The target was the contact-dependent growth inhibition system immunity protein.

Target sequence: MPFDPRLTLEQLEGEKWSPPAPHSTTLERSVADLRGRPVDSLSAWELARLIGQKIGLKFLVPYALERLLAEREQGLMFLDDDLLTALLRCGEFFRENEASLAAKLLAFAESLDDEGPYLPPLIEKFRCETSR

Starting nanobody, numbered sequentially along the chain: EVKLVESGGGLVQPGGSLRLSCAASGSRFRFYAMGWYRQTPGKQRDLVADITSDGSIKYGDSVKGRFTISRDNTKNTVYLQMNSLKPEDTAVYYCYGDSGAWGEYWGQGTQVTVSS

Structure prediction before any mutation:
């Protein structure tokens, strides 16, 4: 869905979260803070954090996939909390909302020829989740 | 998957010191924010200290100046040095890991008791 990436998720969703409670964890505080930042100011790692917690997927999944593909063509690599792994963990969302993007992500991920212990099982899980 | 194992808890007199350690499994420790939280019966967990992957540190107000968090990325270990312990510091202390996109990890907890 096209949107102005200078907007925050708070603006796009039309919802302002209460401030994090005093006992909030580092992750909870970070996610709340990131919702208040313009989407185009978020690093790939910050996007991965929001997506991994299933926040703003309607807006962030298409945005992040486009960014992932562009950055990968430049030879950039992400760490284990990177954007690729976060997106691959959203199979249910892709199946229900973004079937054409699911095929694009799967093709990209399968093209990587990764033989490590983490990515191949994640790709297979994503394939299974999105095949219906 | 990350597994967190705490050690170093125990009984200590007021004014004493303890050092907690938390060993993390997995190869990506250096990218996690790590920390310590504590819980007394009937209360929610409270922040004691956290340390980001880049070394930024935050302390809870009640422990600032007395406790020190540190990390050793070569040993996948985070430490909490607790000095000038008070009875109010009595709690179960939990190691915490924040792997971002993958979520949060918690240890099983270690008891610290400050009593004369």
């Amino acid at each position: 869905m096209p949107f102005d990436p200078r907007l925050t998720l708070e603006q796009l969703e039309g919802e302002k979260w209460s401030p994090p409670a005093p006992h909030s964890t580092t992750l909870e505080r970070s996610v709340a803070d990131l919702r208040g930042r313009p989407v185009d100011s978020l690093s790939a790692w910050e996007l991965a954090r929001l997506i991994g917690q299933k926040i703003g997927l309607k807006f962030l999944v298409p945005y992040a996939l486009e960014r992932l593909l562009a950055e990968r063509e430049q030879g950039l690599m992400f760490l284990d909390d990177d954007l690729l792994t976060a997106l691959l963990r959203c199979g249910e969302f892709f199946r229900e909302n973004e079937a054409s993007l699911a095929a694009k992500l799967l093709a990209f991920a399968e093209s990587l020829d990764d033989e490590g212990p983490y990515l191949p099982p994640l790709i297979e899980k994503f394939r299974c989740e999105t095949s219906r | 998957e990350v597994k967190l194992v705490e050690s170093g808890g125990g009984l200590v007199q007021p004014g004493g010191s303890l050092r907690l350690s938390c060993a993390a499994s997995g190869s990506r420790f250096r990218f996690y924010a790590m920390g310590w939280y504590r819980q007394t019966p009937g209360k929610q967990r409270d922040l004691v200290a956290d340390i980001t992957s880049d070394g930024s540190i935050k302390y809870g107000d009640s422990v600032k100046g007395r406790f020190t968090i540190s990390r050793d990325n070569t040993k996948n270990t985070v430490y909490l040095q607790m000095n000038s312990l008070k009875p109010e510091d009595t709690a179960v202390y939990y190691c915490y890991g924040d792997s971002g996109a993958w979520g949060e990890y918690w240890g099983q907890g270690t008891q610290v008791t400050v009593s004369s």

All structures and binding outcomes described here were predicted by computation, and none was measured.

The starting nanobody served as the template. Once p.Asp50Gly and p.Ala101Leu were introduced, it became a weaker binder in the prediction. Asp50, in CDR2, had hydrogen-bonded to the target's Thr26 and formed a salt bridge with Arg29, while the backbone of Ala101, in CDR3, bonded to the target's Arg89. The mutant could not be placed reliably on the target. Glycine removed the carboxylate and leucine added bulk, and either might have been responsible.

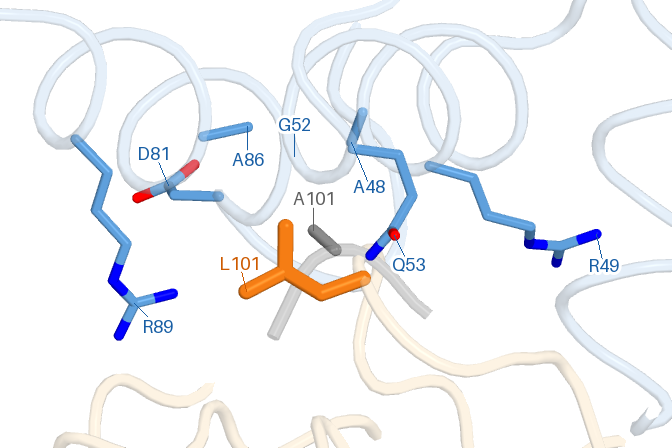
The p.Ala101Leu site, with the old side chain in gray, the new one in orange and target residues, including Ala48, Gln53 and Arg89, in blue. Each close-up shows one of several predicted models, with close polar atoms joined by dashes; a bond that most other predictions lack is treated as absent in the text.

Predicted binding was impaired in the mutant carrying p.Tyr96Leu and p.Ser99Arg, both in CDR3. Tyr96 had rested against the target's Thr25 and Thr26, where a loop runs into a helix, and hydrogen-bonded to the backbone of Leu27. Ser99 had only grazed the target's Asp81. Leucine offered neither a flat ring nor a hydroxyl, and arginine needed far more room than serine, but no dependable pose emerged to show which mattered.

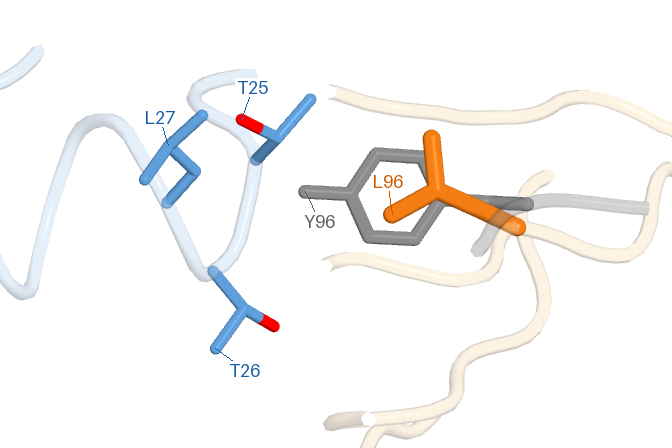
The p.Tyr96Leu site beside target residues Thr25, Thr26 and Leu27.

The combination of p.Phe31Trp, p.Tyr96Leu and p.Gly100Arg was expected to weaken the complex. Phe31, in CDR1, had lain against the target's Leu79, and Gly100, in CDR3, had made a backbone hydrogen bond to Gln53. Besides giving up the tyrosine again, this mutant put a long cation near the target's Arg49, where crowding or repulsion was plausible. Its position on the target was uncertain.

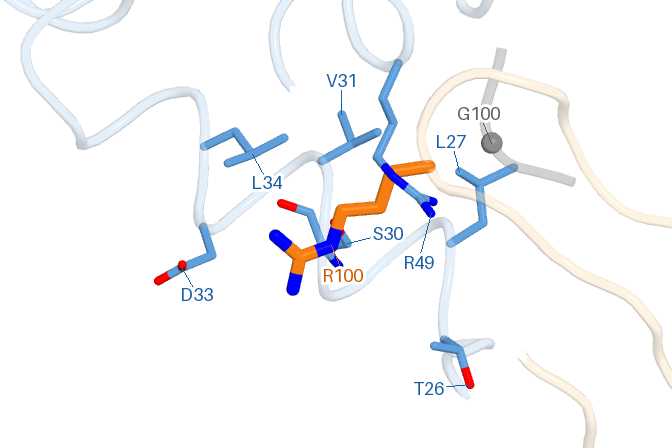
The p.Gly100Arg mutation overlaid on the template's pose, with target residues including Leu27, Asp33 and Arg49.

The binder bearing p.Tyr96Ile, p.Asp98Gln and p.Glu104Gln was predicted to stick to the target less well than the template. In CDR3, Asp98 had leaned on the target's Leu27 and paired with Arg49. Glu104, in the same loop, had hydrogen-bonded to Thr25 and packed against Thr25 and Leu27, though it lay close to the like-charged Glu28. Any relief of that repulsion presumably failed to offset removing the salt bridge and the tyrosine, and no convincing complex was obtained.

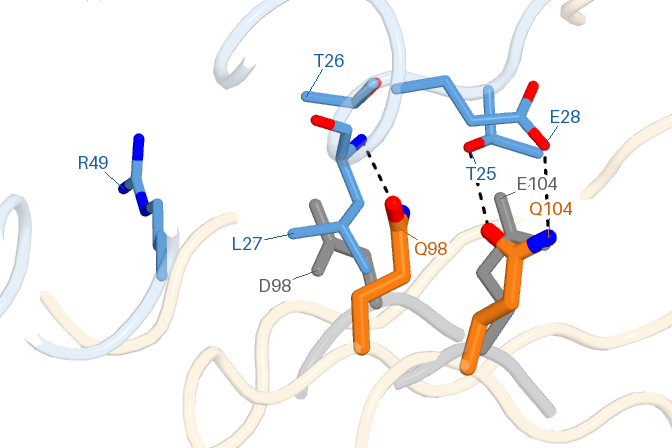
The p.Glu104Gln and p.Asp98Gln sites with target residues Thr25, Leu27, Glu28 and Arg49.

With p.Phe31Trp and p.Tyr96Met introduced, the computed verdict for binding was impairment. Tryptophan enlarged the ring that had met the target's Leu79, and flexible methionine could not reproduce the tyrosine's bond to the Leu27 backbone. Both residues were hydrophobic, yet the mutant found no well-defined pose, which suggested that shape or polar bonding counted for more than greasiness.

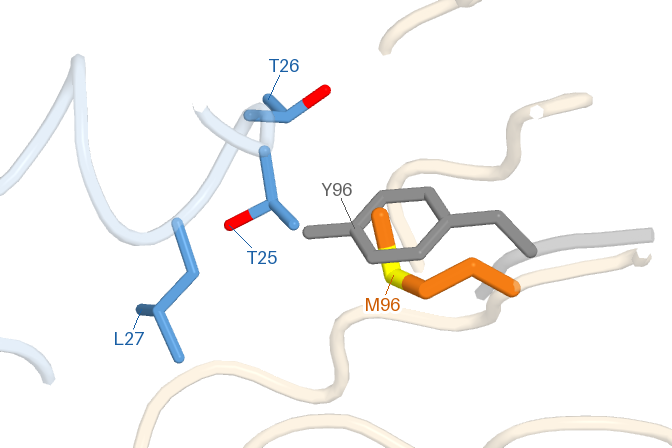
The p.Tyr96Met site next to the target's Thr25, Thr26 and Leu27.

Judged against the template, the mutant with p.Asp50His, p.Tyr96Pro and p.Ser99Ala had a looser predicted hold. Histidine lacked the negative charge that had complemented the target's Arg29. Proline removed the ring lying over Thr25 and Thr26 and may also have distorted the strand leading into CDR3. Alanine altered only a marginal contact, but without a trustworthy pose even that could not be called harmless.

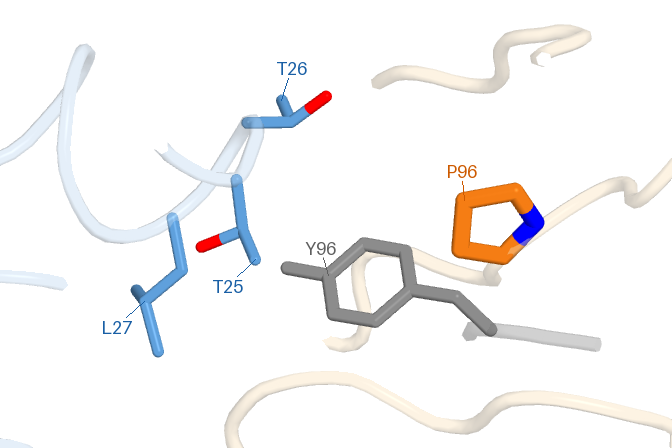
The p.Tyr96Pro site and target residues Thr25, Thr26 and Leu27.

Once p.Tyr96Ile, p.Ser99Pro and p.Glu104Gly were in place, the nanobody was modelled as a weaker binder. Tyr96 and Glu104 had both gripped the target's Thr25 to Leu27 stretch, and neither replacement side chain could hydrogen-bond to it. Proline and glycine probably also changed the backbone preferences of CDR3. The prediction did not settle on a binding mode.

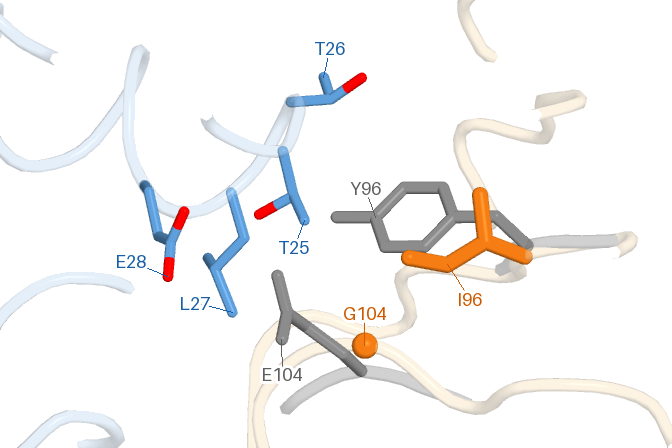
The p.Glu104Gly and p.Tyr96Ile mutations overlaid on the template's pose, near target residues Thr25 to Glu28.

As for computed binding, the mutant combining p.Ser27Trp, p.Tyr32Arg and p.Lys58Tyr was impaired. In CDR1, Ser27 had brushed the target's Tyr118 and Tyr32 had brushed Asp81, while Lys58, in CDR2, had sat near the positive Arg29. Removing a like charge and offering arginine to an acidic patch both looked chemically reasonable. The mutant nevertheless had no credible pose, and the old contacts did not explain why.

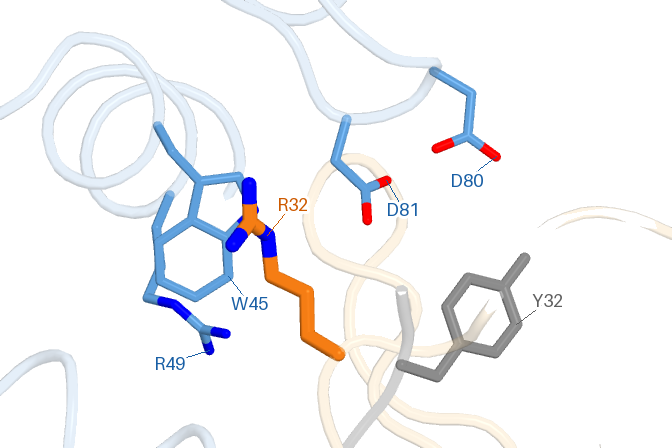
The p.Tyr32Arg mutation overlaid on the template's pose, with the target's Trp45, Arg49, Asp80 and Asp81.

Together, p.Arg28Lys, p.Ser99Thr and p.Gly103Pro were expected to weaken the complex. Arg28, in CDR1, had packed against the target's Asp80 and formed a salt bridge with it. Ser99 and Gly103, in CDR3, made only glancing contacts, the latter with Leu27 and Gln53. Since lysine kept the charge, one suspect was proline forcing the loop out of a shape that glycine allowed, although no reliable structure was available to check this.

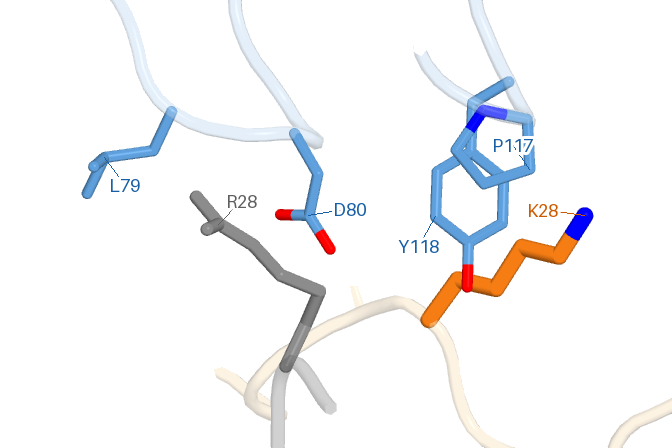
The p.Arg28Lys mutation overlaid on the template's pose, beside the target's Leu79, Asp80 and Tyr118.

The binder bearing p.Phe31Leu and p.Glu104Ile adhered less well than the template in the prediction, and its placement was doubtful. Leucine offered the target's Leu79 a smaller surface than phenylalanine had. Isoleucine removed the charge near Glu28 and might have suited Leu27, but it could not keep the hydrogen bond to Thr25.

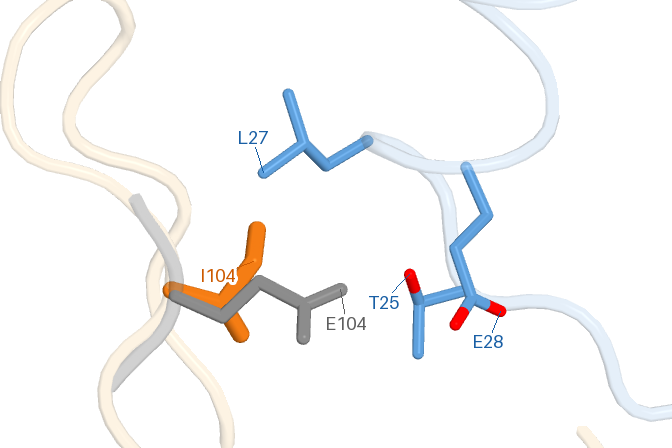
The p.Glu104Ile mutation overlaid on the template's pose, with target residues Thr25, Leu27 and Glu28.

When p.Tyr96Leu was paired with p.Glu104Ile, the predicted verdict was impairment. The old side chains had hydrogen-bonded to the target's Leu27 backbone and to Thr25, respectively, and the new ones were purely aliphatic. No stable placement was found. I inferred that this segment, despite its leucine, favored partners able to satisfy its polar groups.

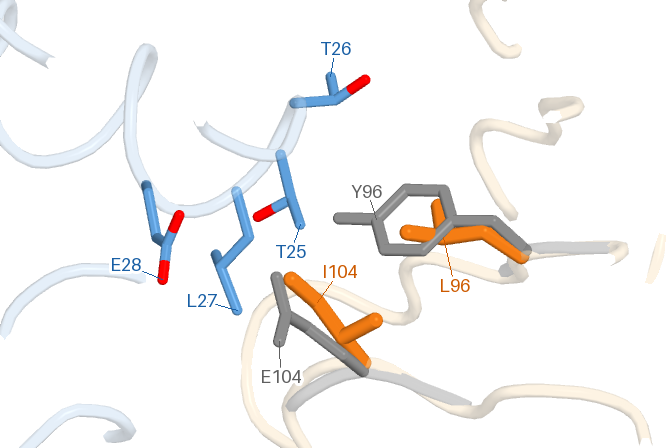
The p.Glu104Ile and p.Tyr96Leu mutations overlaid on the template's pose, facing target residues Thr25 to Glu28.

Compared with the template, the mutant carrying p.Asp98Leu and p.Glu104Tyr had a looser computed grip. Leucine matched aspartate roughly in shape but left the target's Arg49 without its counter-charge, and tyrosine brought a bulky ring to Thr25 and Leu27. The pose was again unresolved, so the template remained the starting nanobody.

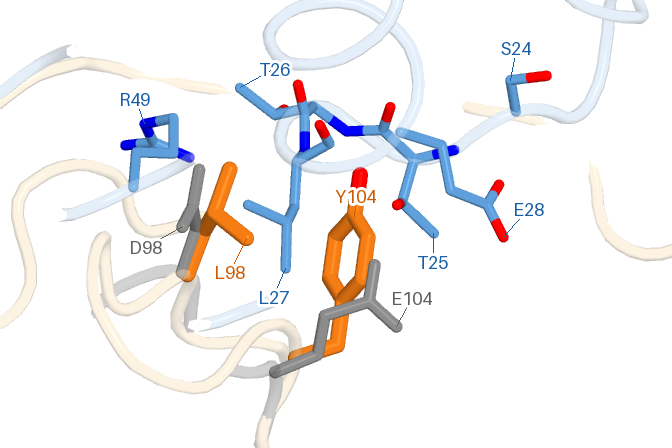
The p.Glu104Tyr and p.Asp98Leu mutations overlaid on the template's pose, with target residues including Thr25, Leu27, Glu28 and Arg49.

Once p.Tyr96His and p.Ala101Val were introduced, the nanobody became a tighter binder in the prediction. His96 kept only the tyrosine's packing against the target's Thr25. Val101 retained the backbone bond to Arg89, added one to Gln53 and nestled against Ala48 and Asp82, apparently filling space that alanine had left open.

The neighbors also rearranged. The binder's Asp98 took over the bond to the target's Leu27 backbone and bonded to Thr26, and the binder's Ala33 settled against Thr26. Meanwhile, the binder's Tyr37 and Asp50 lost their bonds to Thr26, and Glu104 stopped packing against Thr25. The tyrosine's hydrogen bond was therefore replaceable. Neither mutation was tested alone, and both were carried forward in the new template.

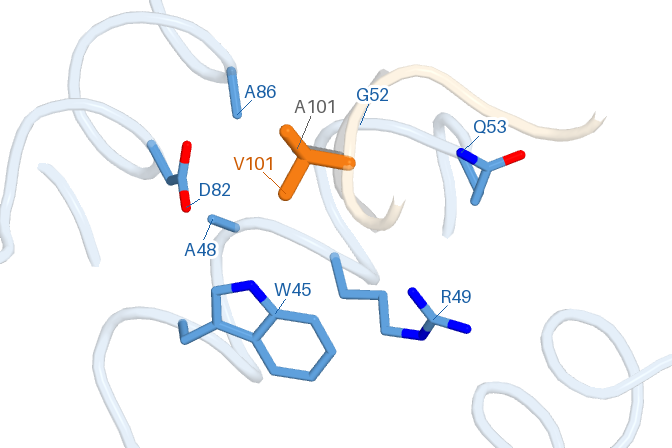
The p.Ala101Val site among target residues including Ala48, Gln53, Asp82 and Ala86.

Predicted binding was greatly improved in the mutant that added p.Arg28Gly and p.Phe29Ser in CDR1 and p.Ile57Thr in CDR2. In the template, Arg28 no longer paired with the target's Asp80 and merely skimmed Asp82, while Phe29 and Ile57 had no persistent contact. None of the replacements engaged the target steadily either, so direct contacts did not explain the gain. Elsewhere, the binder's Tyr32 came to rest on the target's Trp45, and Trp102 packed against and hydrogen-bonded to the target's Tyr118. Smaller CDR1 side chains may have let the loops seat better, though the credit could not be divided. This mutant became the template.

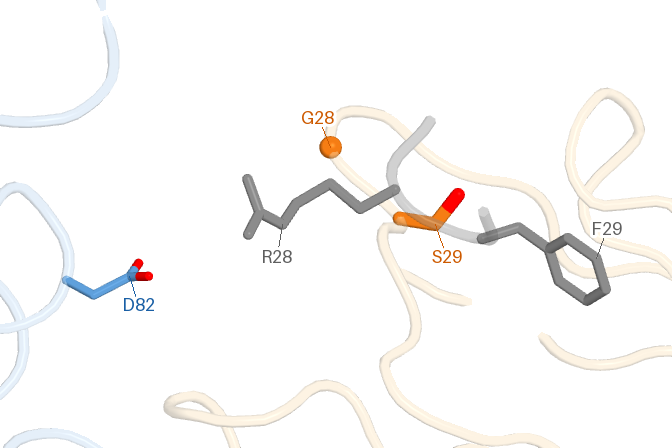
The p.Arg28Gly and p.Phe29Ser sites with the target's Asp82.

The pair p.Tyr32Trp and p.His96Tyr was expected to weaken the complex relative to that template. Trp32 kept the contact with the target's Trp45 and reached Thr26 and Arg49 as well. Tyr96 regained its packing on Thr26 and its bond to the Leu27 backbone, and the binder's Tyr37 and Asp50 bonded to Thr26 again. However, Ala33 and Asp50 no longer packed against Thr26, and the framework's Arg45 lost its bond to the target's His23 backbone. The larger rings may have displaced a better fit around Thr26, despite making more contacts themselves. Neither was kept.

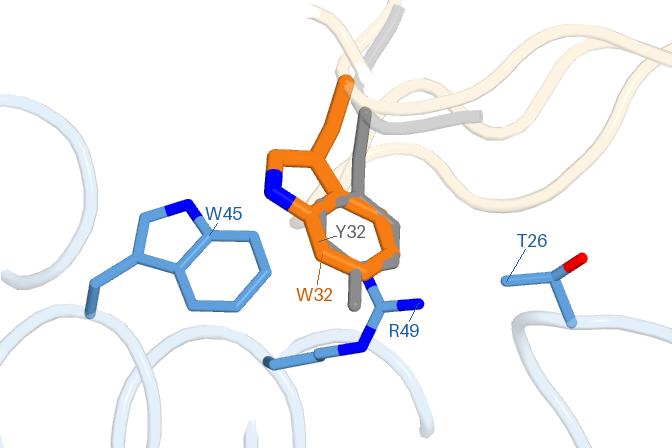
The p.Tyr32Trp site with target residues Thr26, Trp45 and Arg49.

The best design overall thus carried p.Arg28Gly, p.Phe29Ser, p.Ile57Thr, p.Tyr96His and p.Ala101Val. It was predicted to bind far better than the starting nanobody, although its modelled interface was only moderately certain.

Final sequence: EVKLVESGGGLVQPGGSLRLSCAASGSGSRFYAMGWYRQTPGKQRDLVADITSDGSTKYGDSVKGRFTISRDNTKNTVYLQMNSLKPEDTAVYYCHGDSGVWGEYWGQGTQVTVSS

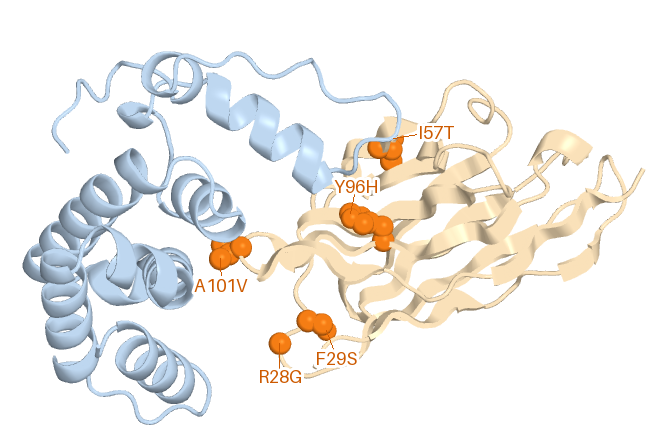
The whole final complex, with the target in pale blue, the binder in pale orange and side chains that differ from the start as orange spheres.

The predictions favored a binder that embraced the target's His23 to Arg29 segment with rings and polar groups. The binder's Tyr37, His96 and Trp106 lay against Thr25, Glu104 hydrogen-bonded to it, and small Ala33 fitted against Thr26. Complementary charges flanked this patch, with the binder's Asp50 meeting Arg29, Asp98 meeting Arg49 and Arg45 meeting Glu28. Along the neighboring helices, the favored arrangement had glycine at binder position 100, compact valine at 101 against Ala48, Asp82 and Ala86, and tryptophan at 102 against Thr85, Arg89, Tyr118 and Leu122. Tyrosine at 32 covered the target's Trp45, with small residues at 28 and 29.

The predictions disfavored mutants with aliphatic residues or proline at binder position 96, loss of the acids at 50, 98 or 104, proline within CDR3, or larger rings at 32 and 96 together. Because every mutation came with others, these preferences were best supported as combinations and remained tentative for any single position.